# Shaping a nanobody against intraflagellar transport protein 25

The surface this nanobody covers on intraflagellar transport protein 25 homolog is made mostly of loops, with a few residues from strands. It mixes aromatic rings and methionine with acidic and small polar side chains.

Target sequence: MTDSSFSSLDAKVVLASSSDESHPPENIVDGNINTFWMSTGMFPQEFIIRFPEPTTISALTVDSYNVKKLKIEKNISQSASQFESVTEKEFESTEGHLQTNAISLNPGSATHLRFIITSGYDHFVSVHKVSIKK

Starting nanobody: QWQLVESGGGLVQAGGSLRLSCTASGFTFSDYVNGWYRQTAGNEREWVAFILLDGVLLYADSVKGRFTISRDNAKNTVYLQMNSLKPEDTAVYYCATKKNVHVSSYSWGQGTPVTVSS

Co-folded model of the target and the binder:
Amino acid sequence: MTDSSFSSLDAKVVLASSSDESHPPENIVDGNINTFWMSTGMFPQEFIIRFPEPTTISALTVDSYNVKKLKIEKNISQSASQFESVTEKEFESTEGHLQTNAISLNPGSATHLRFIITSGYDHFVSVHKVSIKK
Amino acid sequence: QWQLVESGGGLVQAGGSLRLSCTASGFTFSDYVNGWYRQTAGNEREWVAFILLDGVLLYADSVKGRFTISRDNAKNTVYLQMNSLKPEDTAVYYCATKKNVHVSSYSWGQGTPVTVSS
């Protein structure tokens, strides 16, 4: 599998449901596994990644801690006002170790991906990096 | 050998204040993430307030502006100052500590009951 850097795609996090000032959501897309977004609210917690151009995505890799259930949606139309479900996955508990989860998608074009963390192994969950494969 | 001992719970009228204390022995609080959970009957424990390793203070939305967490490193003690108490704050309050934000395993105190009467 070949990963693409989010920085080379100029992708940005355009929405996050909660934020800790020391661990902001921009850390999800900076390509640095050592930085992370940490959620501080009640489940569900979500963030939305926007690509500057329609992007074909065949797979994702999510690097995280304490995530249990993740739902992924993509925009239905060129407008980012409606989303459709792409997949749901349950991550295994890794207790203090990084969770790395590869998620295959049916190839399709999107400008927005919505990530919904519906449950976790702890109230404090973090996402360090999301990588895509075209 | 590691112990967390809570104190300061009790019965208080709505609008009143209480200060909870948690003293650690066998380890140094400032090397860990520490804070407070609470539990009402028939419900899961919910987090209330935490001090992170970098000194960031976190509060649950339900207690922001009313509760203040602090730590006295010389006494190896974490405090929860609870002001403007409501009947909804009635719970058993647990001191909690964990190695860092990425682990899900906690060390717990025995709990200290707080009852807020209307």

All structures and binding effects described here are computed, not measured. Residues are numbered sequentially along each chain, not by an antibody scheme. Each trial modifies the baseline, the best nanobody so far, in its binding loops (CDRs).

## 1. Valine 101 to tyrosine

The binder's Val101, in CDR3, rests against the target's Met38. Tyrosine here is predicted to impair binding and is not kept. No reliable bound structure emerges, so the cause is unclear.

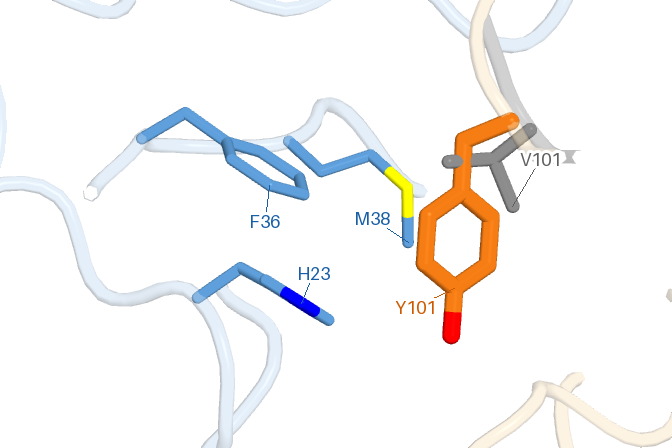
Valine 101 to tyrosine near target His23, Phe36 and Met38, with the old side chain gray, the new one orange and target residues blue. Here and below, any dashes link polar atoms that lie close in one sampled model; only those that persist from model to model count as bonds in the text.

## 2. Leucine 52 to isoleucine, valine 56 to tyrosine

In CDR2, Leu52 grazes the target's Met38, and Val56 its Asp20 and Ser22. The calculation disfavors the pair, and the baseline stands. The variant cannot be placed with confidence, and neither substitution can be singled out.

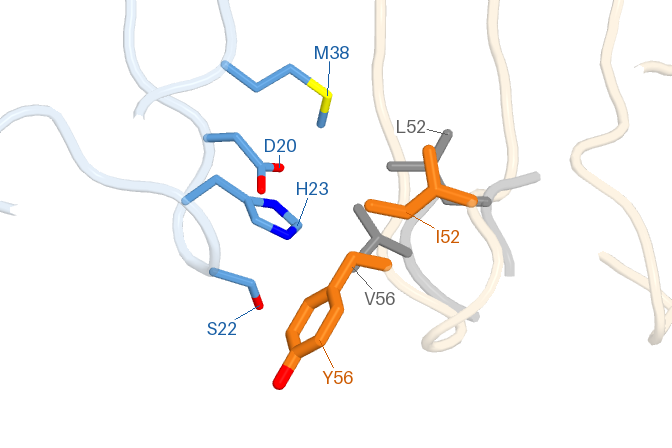
Leucine 52 to isoleucine and valine 56 to tyrosine, with target Asp20, Ser22, His23 and Met38.

## 3. Histidine 102 to phenylalanine

His102, in CDR3, lies against the target's Phe36 and Tyr65, and its backbone hydrogen-bonds to Asn66. The substitution is computed to be favorable and enters the baseline. Phe102 keeps those contacts, reaches the target's His128 and adds a backbone hydrogen bond with Gly96. A nonpolar ring probably suits this aromatic patch better.

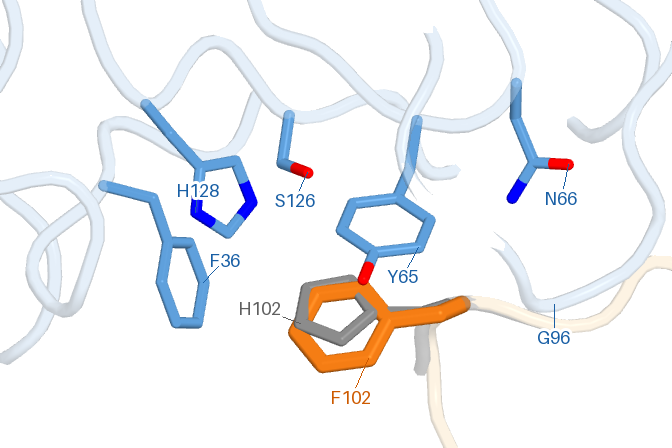
Histidine 102 to phenylalanine among target Phe36, Tyr65, Asn66, Gly96 and His128.

## 4. Aspartate 54 to asparagine

Asp54, in CDR2, only brushes the target's His23. Predicted binding is essentially unchanged with asparagine, so aspartate stays. Asn54 skims the target's Ser22 and His23, perhaps too loosely for the change to matter.

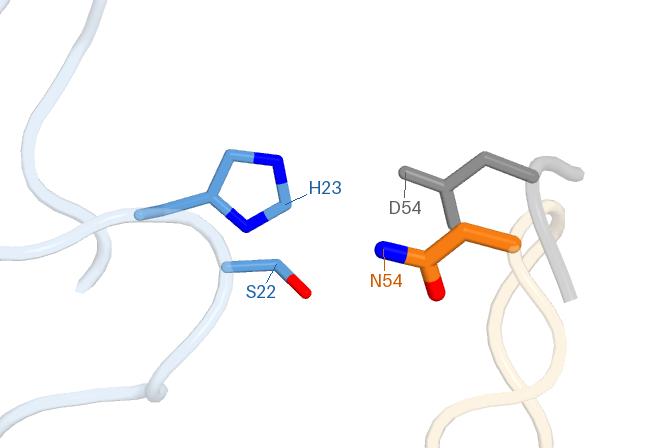
Aspartate 54 to asparagine beside target Ser22 and His23.

## 5. Leucine 58 to lysine, phenylalanine 102 to histidine

Leu58, in CDR2, contacts the target's Asp20, Met38 and Phe124, while Phe102 occupies the aromatic patch. Together the substitutions are computed to be unfavorable and are dropped. Lys58 forms a salt bridge with Asp20 and meets the target's Thr40, but leaves Met38 and Phe124; His102 loses His128. Undoing trial 3 probably contributes, leaving lysine's share uncertain.

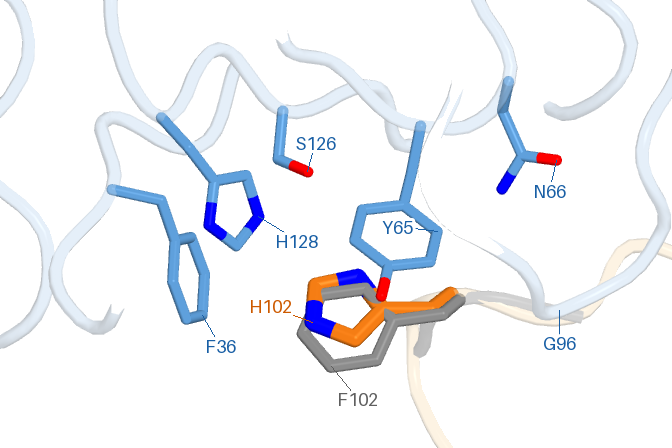
Phenylalanine 102 to histidine among target Phe36, Tyr65 and His128.

## 6. Serine 104 to valine, serine 105 to lysine

Both CDR3 serines hydrogen-bond to the target's Glu95 through backbone and side chain, and Ser104 also touches its Tyr121. This combination is predicted to impair binding and is set aside. Val104 makes only glancing contacts and Lys105 none that persist. Losing the Glu95 bonds likely outweighs new packing between binder Leu52 and target Met38.

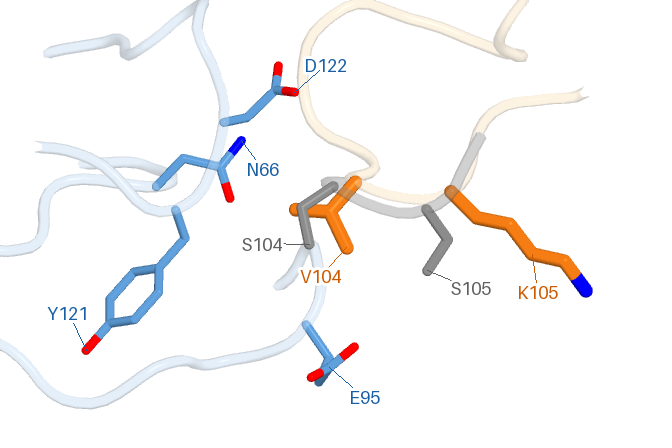
Serine 104 to valine and serine 105 to lysine, with target Asn66, Glu95, Tyr121 and Asp122.

## 7. Valine 56 to lysine, valine 101 to tyrosine

Val56 lightly touches the target's Asp20 and Ser22; Val101 meets its Met38 and makes a backbone hydrogen bond to Asn66. The pair is favored by the calculation, and both are carried forward.

Lys56 only grazes the target's Ser19 and Asp20, while Tyr101 spreads across His23, Met38 and Phe124. Nearby contacts rearrange: binder Val33 and Leu52 gain Phe124 as Trp47 leaves it, and binder Phe50 gains His23 as Tyr37 lets go. Tyrosine alone is disfavored in trial 1, so its value may depend on Lys56, Phe102 or both.

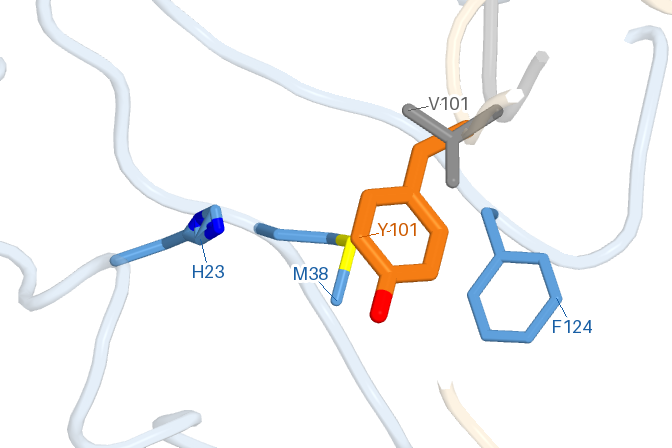
Valine 101 to tyrosine beside target His23, Met38 and Phe124.

## 8. Aspartate 54 to asparagine, serine 105 to lysine

Asp54 now sits near the target's Asp20, another negative charge, and Ser105 has no stable contact. These substitutions are predicted to improve binding and join the baseline.

Asn54 hydrogen-bonds to the target's Asp20 and Ser22, and Lys105 lies along Glu95, bonding to it through the backbone. Binder Lys56 gains a salt bridge to target Glu21, and Tyr101 a backbone bond to target Asn66. Relief of a repulsion not seen in trial 4 is a plausible reason, though either substitution could contribute.

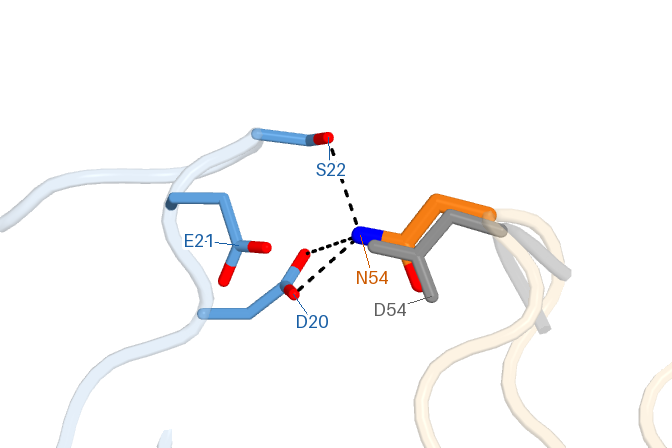
Aspartate 54 to asparagine beside target Asp20, Glu21 and Ser22.

## 9. Asparagine 54 to histidine

Asn54 bonds to both Asp20 and Ser22 on the target. Histidine is computed to be unfavorable, so asparagine remains. His54 holds only Asp20, and although binder Lys56 gains a salt bridge there, some packing on the target's His23 and Phe124 disappears. The compact amide seems to fit this loop better.

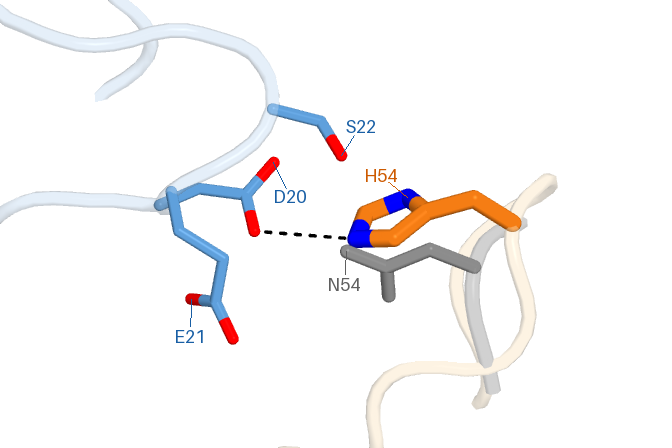
Asparagine 54 to histidine beside target Asp20, Glu21 and Ser22.

## 10. Lysine 98 to methionine, tyrosine 101 to valine

Lys98, in CDR3, forms a salt bridge with the target's Asp122 and leans on Phe124. Tyr101 contacts the target's Met38, Phe124 and Asn66. The calculation strongly disfavors replacing them, and both stay. No dependable structure results, but methionine lacks the charge and valine the broad ring, so either loss could matter.

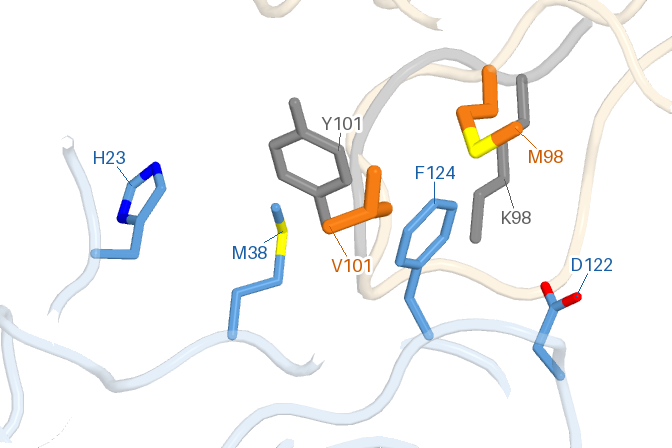
Lysine 98 to methionine and tyrosine 101 to valine, with target His23, Met38, Asp122 and Phe124.

## 11. Lysine 98 to asparagine

Here Lys98, partner of the target's Asp122 and Phe124, changes alone. Asparagine is predicted to impair binding severely and is discarded. The variant has no trustworthy placement, but a short, neutral side chain presumably forfeits both the salt bridge and the packing.

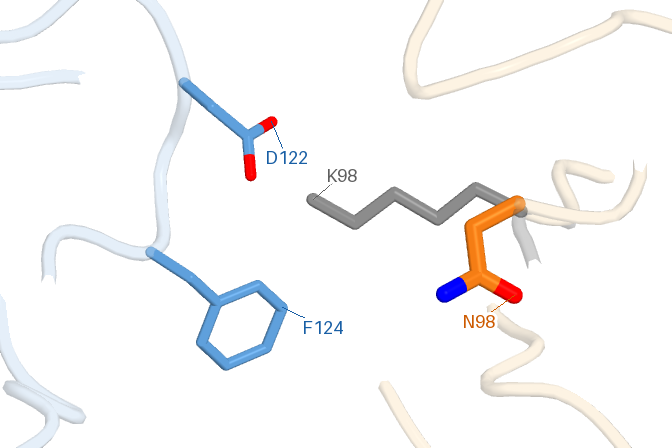
Lysine 98 to asparagine, overlaid on the baseline pose, with target Asp122 and Phe124.

## 12. Lysine 56 to arginine, lysine 98 to asparagine

Lys56 pairs with the target's Glu21 and bonds to the backbone of Ser19, while Lys98 holds Asp122 and Phe124. The double substitution is computed to be highly unfavorable, leaving the baseline intact. The binding geometry is again uncertain. Given trial 11, losing Lys98 could explain the result, which says little about arginine.

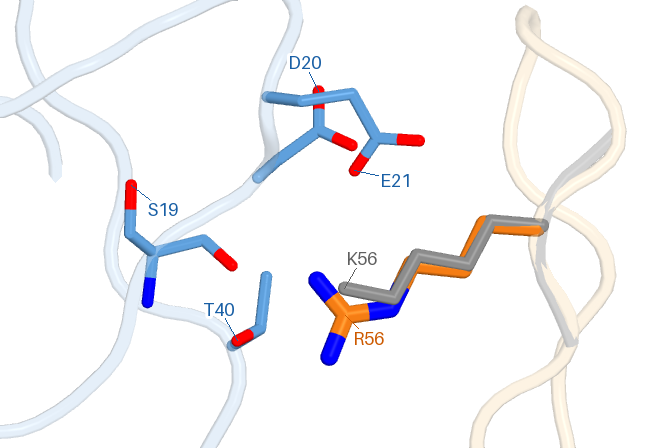
Lysine 56 to arginine, overlaid on the baseline pose, with target Ser19, Asp20, Glu21 and Thr40.

## 13. Leucine 58 to lysine, valine 103 to aspartate

Leu58 rests on the target's Thr40 and Phe124. Val103, in CDR3, skirts its Asn66, Glu95, Gly96 and Asp122. The pair is heavily disfavored by the calculation and is not adopted. Without a reliable structure, the reasons are tentative: lysine puts charge into a nonpolar contact, and aspartate may repel Glu95 and Asp122.

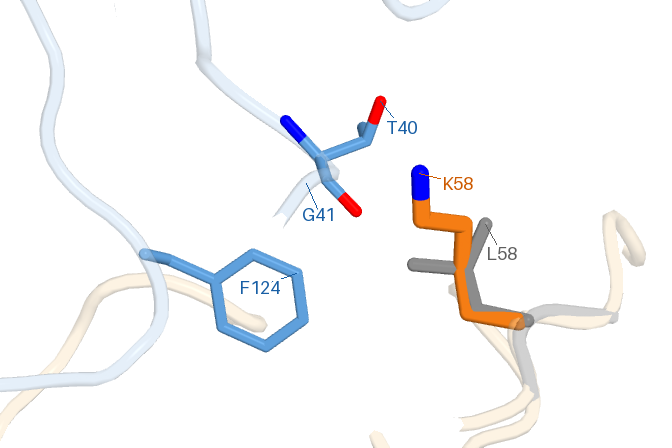
Leucine 58 to lysine, overlaid on the baseline pose, with target Thr40, Gly41 and Phe124.

## 14. Leucine 58 to isoleucine

This substitution moves a branch in the side chain touching the target's Thr40 and Phe124. It is predicted to improve binding and is kept. Ile58 has the same partners, but in the binder's framework, Tyr37 regains its hydrogen bond and packing with target His23's distant counterpart in sequence, His123, and Trp47 reaches target Gly41. The altered shape may let the framework settle closer.

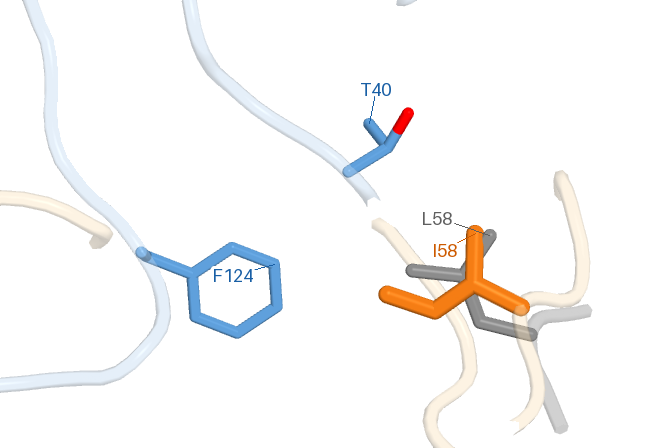
Leucine 58 to isoleucine beside target Thr40 and Phe124.

## 15. Isoleucine 58 to leucine, lysine 98 to arginine

Both binder residues touch the target's Phe124, with Ile58 also meeting Thr40 and Lys98 pairing with Asp122. The change is computed to be strongly unfavorable and is dropped. Leu58 keeps the same partners, while Arg98 retains the salt bridge but leaves Phe124. Other contacts with the target's Gly41, Asp20 and Glu95 are lost. Reversing trial 14 probably explains part of this, and arginine's bulkier tip may explain more.

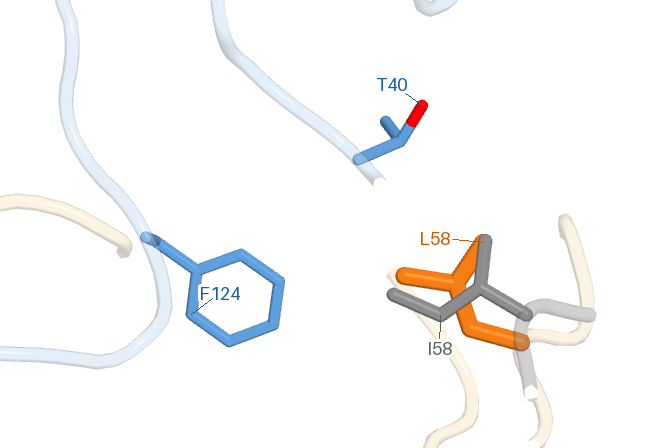
Isoleucine 58 to leucine beside target Thr40 and Phe124.

## What this target wants

The best design comes from trial 14 and carries Asn54, Lys56, Ile58, Tyr101, Phe102 and Lys105. It is predicted to bind far better than the start, with a confidently modelled interface. The target histidine that binder Tyr37 and Phe50 contact, here and in the rearrangement of trial 7, is His123; only Tyr101 packs against His23 in that trial.

Final nanobody: QWQLVESGGGLVQAGGSLRLSCTASGFTFSDYVNGWYRQTAGNEREWVAFILLNGKLIYADSVKGRFTISRDNAKNTVYLQMNSLKPEDTAVYYCATKKNYFVSKYSWGQGTPVTVSS

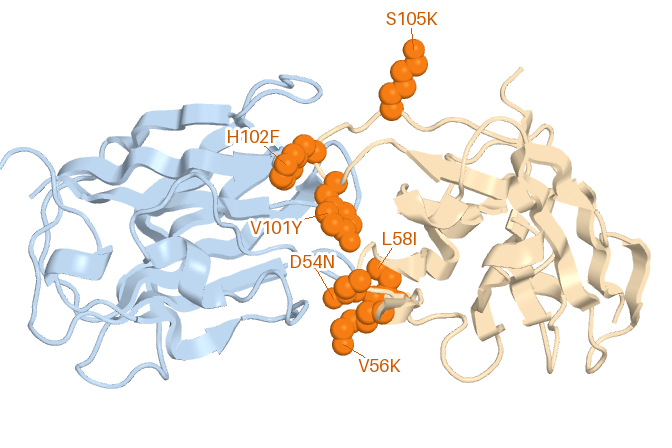
The final complex, with the target pale blue, the binder pale orange and side chains that differ from the start as orange spheres.

The predictions favor nonpolar packing around the target's Phe124, supplied by binder Val33, Phe50, Leu52, Ile58 and Tyr101, with framework Tyr37 and Trp47 against target His123. They favor phenylalanine at binder position 102 for the aromatic patch and, most clearly, lysine at 98, which reaches both Asp122 and Phe124.

The target's acidic residues are best met by hydrogen-bond donors: Asn54 for Asp20, Ser104 and the Lys105 backbone for Glu95, and Tyr106 for Asp122. The calculations argue against replacing Lys98 or putting histidine at 54 and, less certainly, against lysine at 58, aspartate at 103 or valine at 104. They also suggest retesting a substitution once its surroundings have changed.